Designing a minibinder against GADD45 gamma

The binder in this study covers a mostly helical surface of growth arrest and DNA damage-inducible GADD45 gamma from Malacalcyonacea, a patch that mixes hydrophobic and charged side chains. All structures and binding outcomes here come from computation, and none has been measured.

The target sequence, which may be one domain of the protein: MKRIEEDGGFVLRYGKRTVRKAFADVISSAKKRSELVCGVYEAAQVLRRGGAENVQFCILVKSDDPANQVFCRLIEAYCCENRIKVIKVDSGVTLTLMADETTDEVHHCVLVQKPTELLEEQTRLAQQILACYMKNRETRSVLKIS

The starting binder, 66 residues long: MSRRGRPRTREERIERLRDALEKFSSQASKLIREARAKGDLARAAEVEKLLKLARGIILDKIEELQ

Predicted starting complex, target first:
Amino acid sequence: MKRIEEDGGFVLRYGKRTVRKAFADVISSAKKRSELVCGVYEAAQVLRRGGAENVQFCILVKSDDPANQVFCRLIEAYCCENRIKVIKVDSGVTLTLMADETTDEVHHCVLVQKPTELLEEQTRLAQQILACYMKNRETRSVLKIS
Amino acid sequence: MSRRGRPRTREERIERLRDALEKFSSQASKLIREARAKGDLARAAEVEKLLKLARGIILDKIEELQ
Repeated sequence: MKRIEEDGGFVLRYGKRTVRKAFADVISSAKKRSELVCGVYEAAQVLRRGGAENVQFCILVKSDDPANQVFCRLIEAYCCENRIKVIKVDSGVTLTLMADETTDEVHHCVLVQKPTELLEEQTRLAQQILACYMKNRETRSVLKIS
Repeated sequence: MSRRGRPRTREERIERLRDALEKFSSQASKLIREARAKGDLARAAEVEKLLKLARGIILDKIEELQ
């Protein structure tokens, strides 16, 4: 039996804490399966090798650094043309702790790759919540994870 | 489809990528010039590296689309 929020076929909006928890759950699950690509250079190499087809969504960190802003805008344009959804988050430090806690380097970009096998129900629900968020959000939305 | 009618053509997708590259390369070039004017050569090199990386991604996609 599938547990979903269906009133007219679409969930209109989840609360901020629910979305943040779903985000953390998806990242934790992908990390366990080595399905994360962490770092601007690492992400770029995957995208250049035709890996865009294997990307579920892209996480970008909102930055006050103009160079990172330019890079992020280019990656967003690339993702748009490849139908890769983008989630913007407020903290690179928090993202890095979630995705790659063993590094000293703060990541500004993380790719979540498509799973190769059926996921557990809890993770599938979290992915549905994130998919709803990405579908309904404004283009300027920033998910607070800090 | 419910998302906006017909998909963009190959030519339209290429043009959008070229426009993004041109616009954001201009912004990066400005940042490089500003850093060099301040004598911050490490910053200029960092921005140049990021621009080359992003340019490579966009140009590779354009080549793929033909």

The binder's two helices lie across the target's Tyr41, Ala44, Phe71, Leu74 and Tyr78, with the target's Arg48, Asp65 and Glu81 around the edges. Each round makes one or two substitutions in the best design so far and is compared with it.

What does Lys61Arg do in the binder's second helix? Predicted affinity is lower, so the starting design stays. Both side chains rest against the target's Tyr78 and Asn82 and hydrogen-bond to Asn82, leaving the loss unexplained by the contacts.

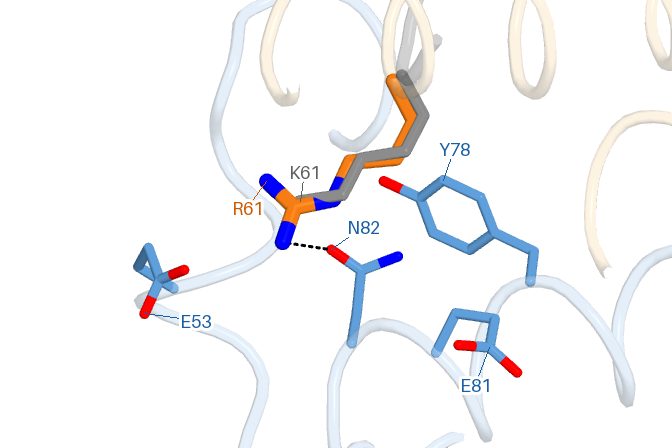
Lys61Arg near the target's Tyr78, Glu81 and Asn82, with the old side chain in gray, the new one in orange and target residues in blue. The close-ups each come from a single predicted structure, whose polar contacts are dashed; the text goes by what most predictions agree on, which may be fewer bonds.

How does Leu17Ile fare in the first helix? It brings a large predicted loss and is dropped. Either residue touches the target's Glu81. Isoleucine branches closer to the backbone and may sit less comfortably in this helix, but the contacts show no cause.

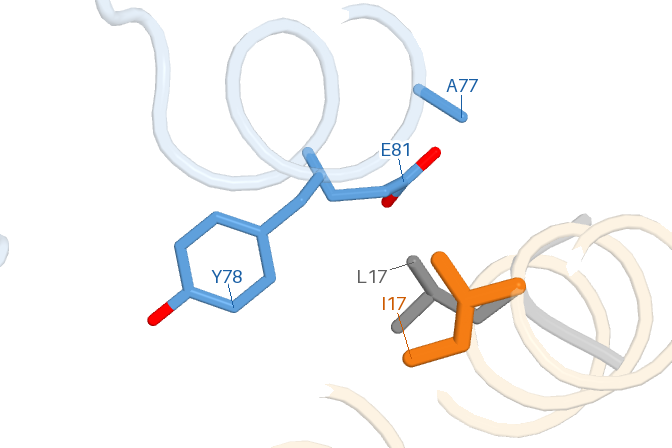
Leu17Ile beside the target's Ala77, Tyr78 and Glu81.

What happens with Asp60Ala in the second helix? The modelled interface improves, and this becomes the best design so far. The aspartate forms a salt bridge with the target's Arg48, which alanine only grazes. Exposed salt bridges often contribute little, and alanine's strong preference for helices may outweigh this one.

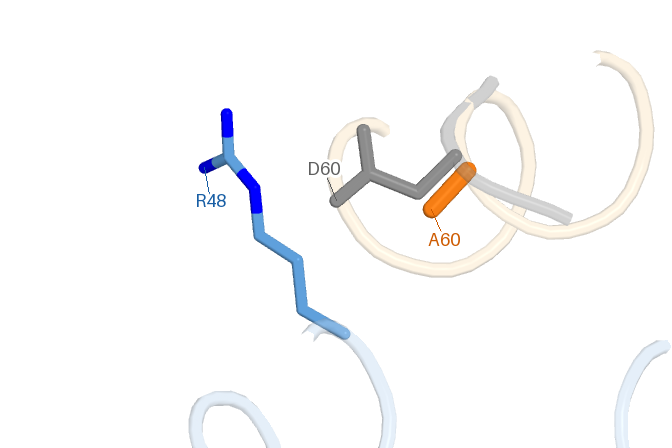
Asp60Ala next to the target's Arg48.

What about Ala28Phe together with Arg43Trp, one in each helix? The modelled interface deteriorates sharply, and neither is kept. Beforehand, Ala28 brushes the target's Val70 and Arg43 pairs with its Asp65. Afterwards the binder cannot be placed reliably. Added bulk or the missing charge could be responsible, and the pair does not reveal which.

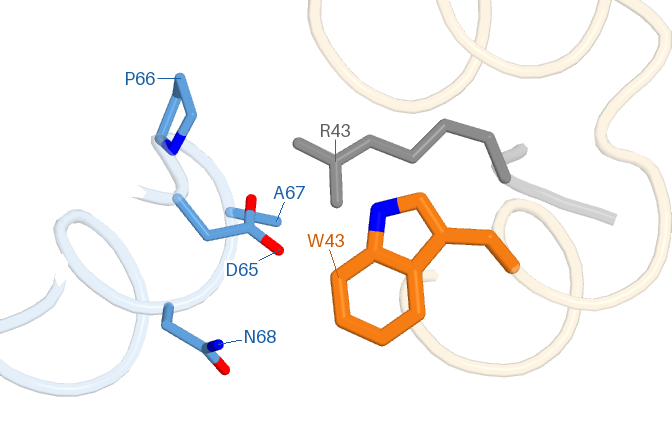
Arg43Trp near the target's Asp65, Pro66, Ala67 and Asn68.

How does the second helix take Leu53Tyr? The binder is predicted to bind more tightly, and the tyrosine is carried forward. Leucine contacts the target's Val40, Tyr41 and Ala44, while tyrosine trades Val40 for Gln45, and the binder's Leu50 now also meets Tyr41. A broad ring with a polar tip plausibly suits this partly polar patch. The gain comes even though the binder's Arg13 loses a hydrogen bond, and Arg16 a salt bridge, to the target's Glu81.

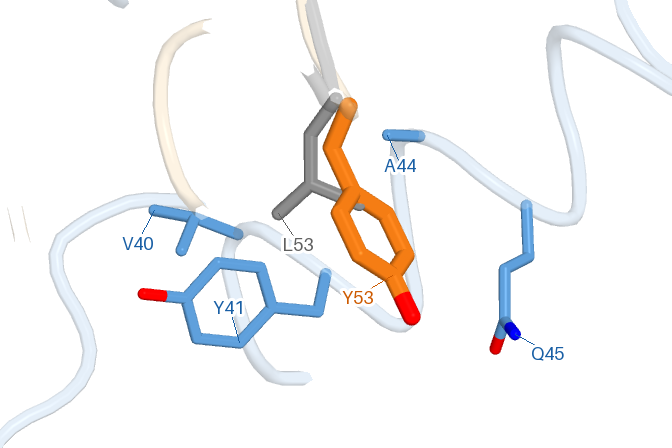
Leu53Tyr among the target's Val40, Tyr41, Ala44 and Gln45.

Does Arg6Pro, in a loop near the binder's N-terminus, make a difference? Predicted affinity is essentially unchanged, so arginine stays. Neither residue has a lasting contact with the target, and the return of the binder's Arg13 hydrogen bond to the target's Glu81 backbone brings no evident benefit.

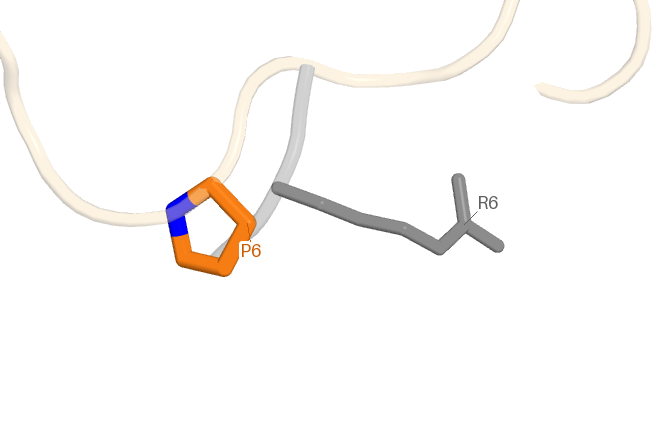
Arg6Pro, with no target residue near enough to be drawn.

What comes of Ile57Arg in the second helix? The result is a large predicted loss, and the substitution is discarded. Isoleucine nestles among the target's Ala44, Leu47, Arg48, Ile75 and Tyr78, whereas the arginine design has no dependable modelled position. A positive charge probably fits poorly in a mostly hydrophobic pocket bordered by another arginine.

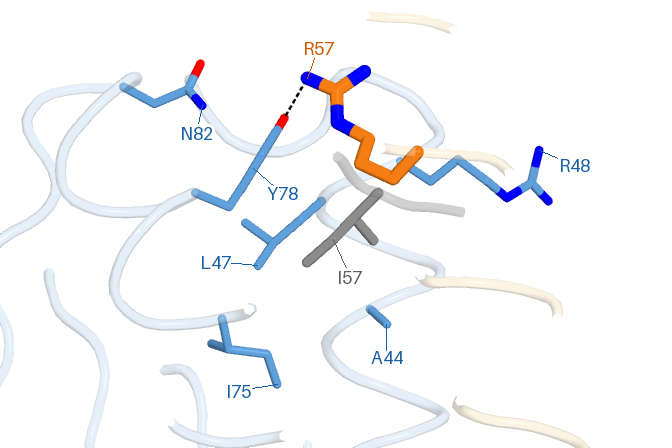
Ile57Arg amid the target's Ala44, Leu47, Arg48, Ile75 and Tyr78.

How does Lys61Arg behave now that Ala60 and Tyr53 are in place? This time the modelled interface is about as good as before, and lysine remains. Both residues lie against the target's Tyr78, Glu81 and Asn82. Arginine exchanges the hydrogen bond to Asn82 for a salt bridge with Glu81. The same substitution can evidently fare differently on a different background.

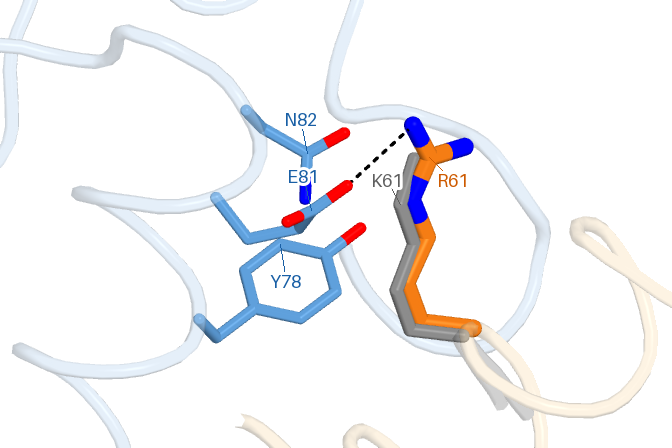
Lys61Arg beside the target's Tyr78, Glu81 and Asn82.

And Lys61Tyr at the same position? There is no appreciable predicted gain or loss, so it is not adopted. Tyrosine touches the same three target residues without the hydrogen bond. The binder's Arg8, Arg13 and Arg16 gain polar links to the target's Glu81, while its Ile57 and Ile58 lose some packing, and these shifts may cancel.

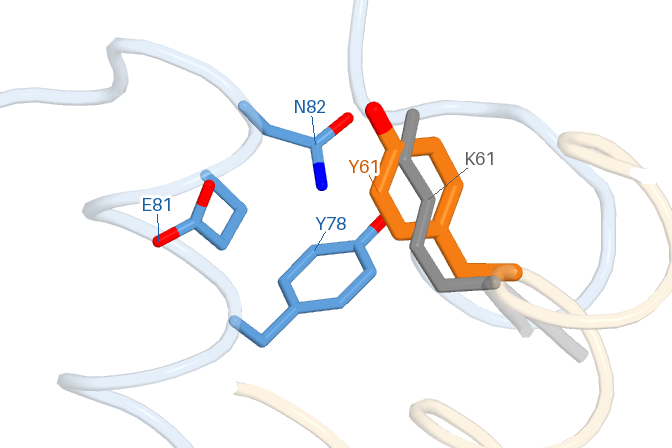
Lys61Tyr against the target's Tyr78, Glu81 and Asn82.

Where does Tyr53Val lead? The binder is predicted to bind far more weakly, and tyrosine stays. Valine retains the target's Tyr41 and Ala44 but swaps Gln45 for Phe71, and the binder's Val47 and Leu50 lose touch with the target's Ala67. Taken with the leucine result, this suggests that position 53 benefits from a larger side chain.

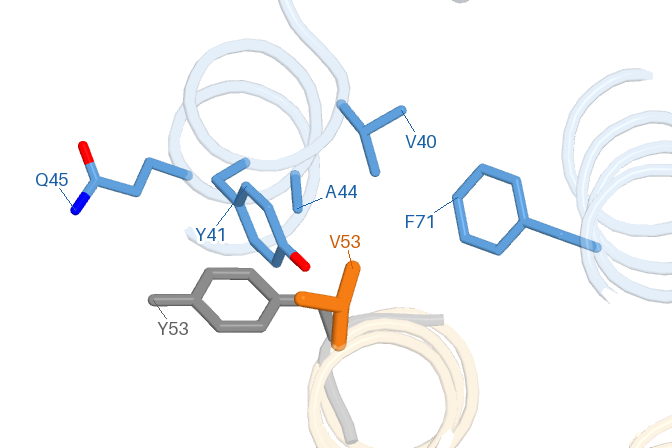
Tyr53Val near the target's Tyr41, Ala44, Gln45 and Phe71.

What follows from pairing Leu17Arg with Phe24Trp in the first helix? Predicted affinity is much lower, and both are set aside. Arg17 adds a salt bridge to the target's Glu81, though the binder's Arg13 and Lys61 stop packing there. Trp24 meets the target's Arg73 and Leu74, as phenylalanine does. The loss cannot be assigned to either substitution alone.

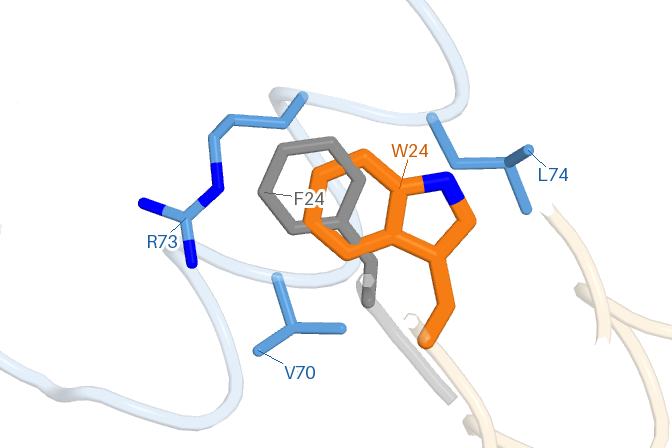
Phe24Trp by the target's Val70, Arg73 and Leu74.

What is the effect of Glu46Gln in the second helix? The modelled interface holds steady, and the design is left as it is. Glutamate sits near the like-charged Asp65 of the target, while neutral glutamine just skims the target's Tyr41. Any repulsion seems to matter little.

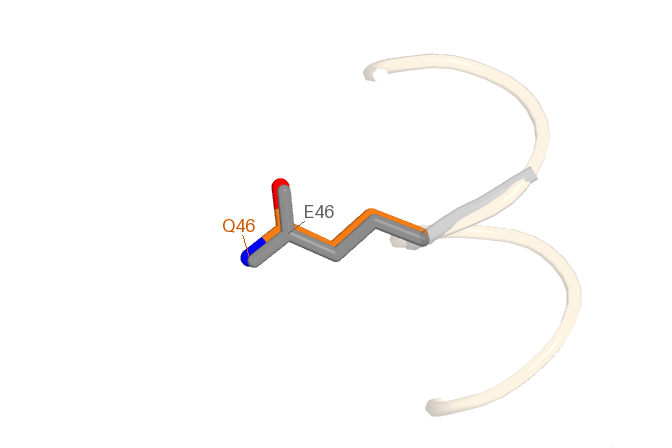
Glu46Gln, with no target residue within drawing range.

How does Ile58Gln play out along that helix? It produces a large predicted loss, so isoleucine is retained. Isoleucine spans the target's Leu74 and Tyr78, but glutamine contacts only Leu74. A polar amide is probably a poor cover for this hydrophobic surface, and restored links from the binder's Arg13 and Arg16 to the target's Glu81 do not compensate.

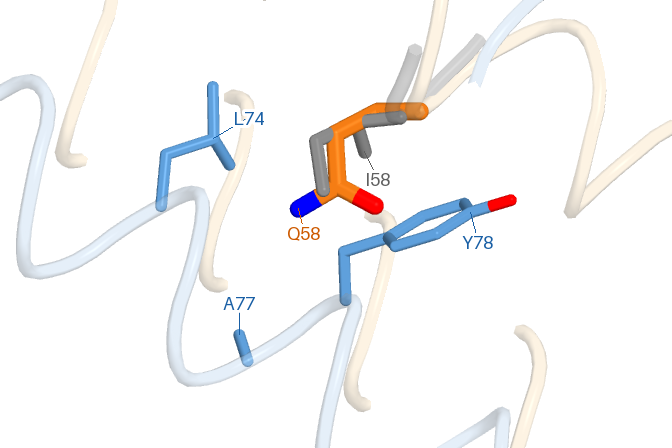
Ile58Gln near the target's Leu74, Ala77 and Tyr78.

What does its neighbour make of Ile57Leu? Predicted affinity stays about level, and isoleucine remains. Leucine holds on to the target's Leu47, Arg48 and Tyr78 while giving up Ala44 and Ile75. Set beside the arginine result, this suggests that hydrophobic character matters more here than exact shape.

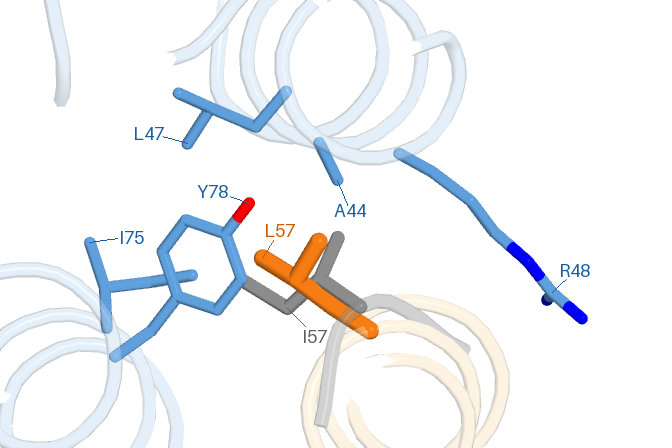
Ile57Leu among the target's Ala44, Leu47, Arg48, Ile75 and Tyr78.

How do Ala28Val and Ala54Phe work together? The modelled interface deteriorates greatly, and both alanines stay. Val28 goes beyond alanine's light touch to press on the target's Val70 and Phe71. Phe54 adds the target's Val40, Ala44 and Ile75 to the existing Phe71 and Leu74 contacts. Meanwhile the binder's Leu50 and Ile57 each lose a partner, so the extra bulk may disturb a close fit, though neither substitution is tested alone.

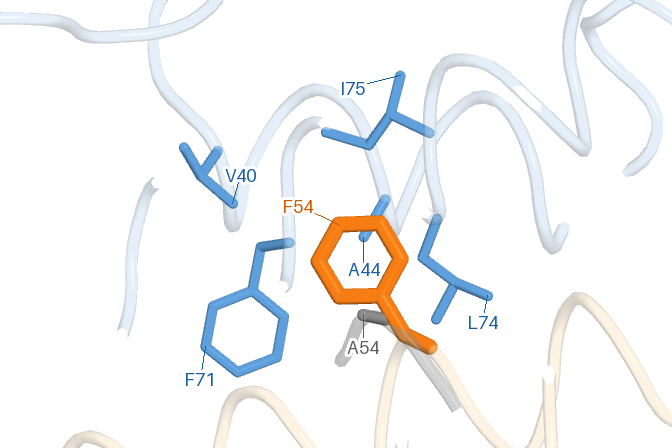
Ala54Phe surrounded by the target's Val40, Ala44, Phe71, Leu74 and Ile75.

What do Phe24Tyr and Glu64Arg do in combination? They bring a predicted gain, and both are carried forward. Tyr24 preserves the contacts with the target's Arg73 and Leu74. Where Glu64 has no steady partner, Arg64 hydrogen-bonds to the target's Tyr78 and the backbone of its Arg48, although the binder's Ile57 loses contact with Arg48. The new bonds are a plausible explanation, but the credit belongs to the pair.

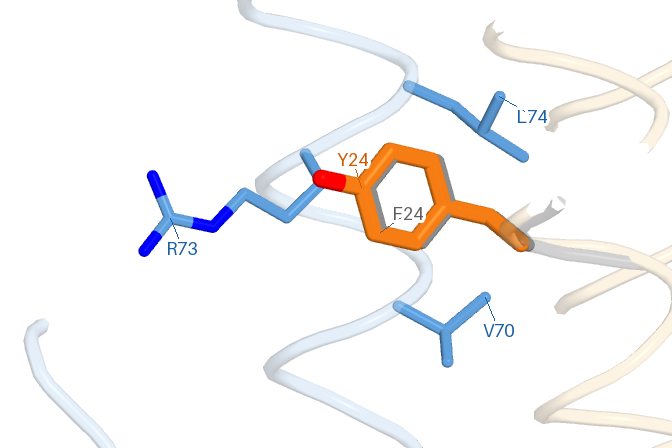
Phe24Tyr beside the target's Val70, Arg73 and Leu74.

The best design overall carries Phe24Tyr, Leu53Tyr, Asp60Ala and Glu64Arg. It is predicted to bind much more tightly than the starting binder, and its interface is modelled with confidence.

Its sequence: MSRRGRPRTREERIERLRDALEKYSSQASKLIREARAKGDLARAAEVEKLLKYARGIILAKIERLQ

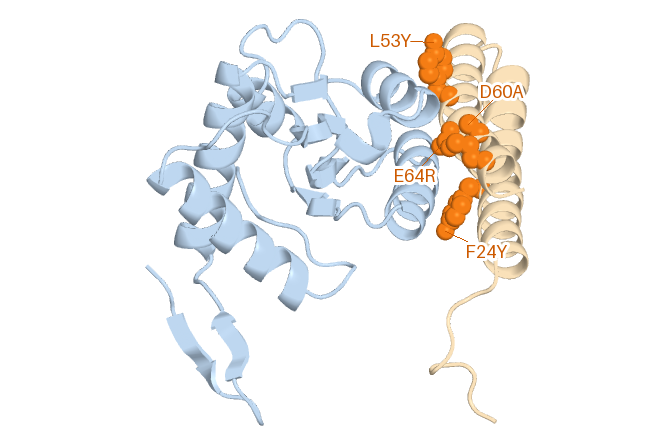
The final complex, with the target in pale blue, the binder in pale orange and the side chains that differ from the start as orange spheres.

Against this target, the predictions favor a largely hydrophobic face on the binder's second helix. That means tyrosine at 53 against the target's Tyr41, Ala44 and Gln45, isoleucine or leucine at 57 beside its Leu47 and Tyr78, and isoleucine at 58 over its Leu74 and Tyr78. The binder's Leu50 and small Ala54 complete this face, with Leu17, Tyr24 and Leu31 contributing from the first helix.

Around the edges, the predictions favor alanine over aspartate at binder position 60, and Arg64 in combination with Tyr24. Lysine at 61 does at least as well as its replacements, and Arg13 and Arg43 keep their salt bridges to the target's Glu81 and Asp65. The predictions argue against arginine at 57, glutamine at 58, valine at 53 and isoleucine at 17. Extra bulk at 24, 28, 43 or 54 deserves caution when it resembles the unsuccessful pairs, though none of those changes is isolated, and an added salt bridge is no guarantee of a predicted gain.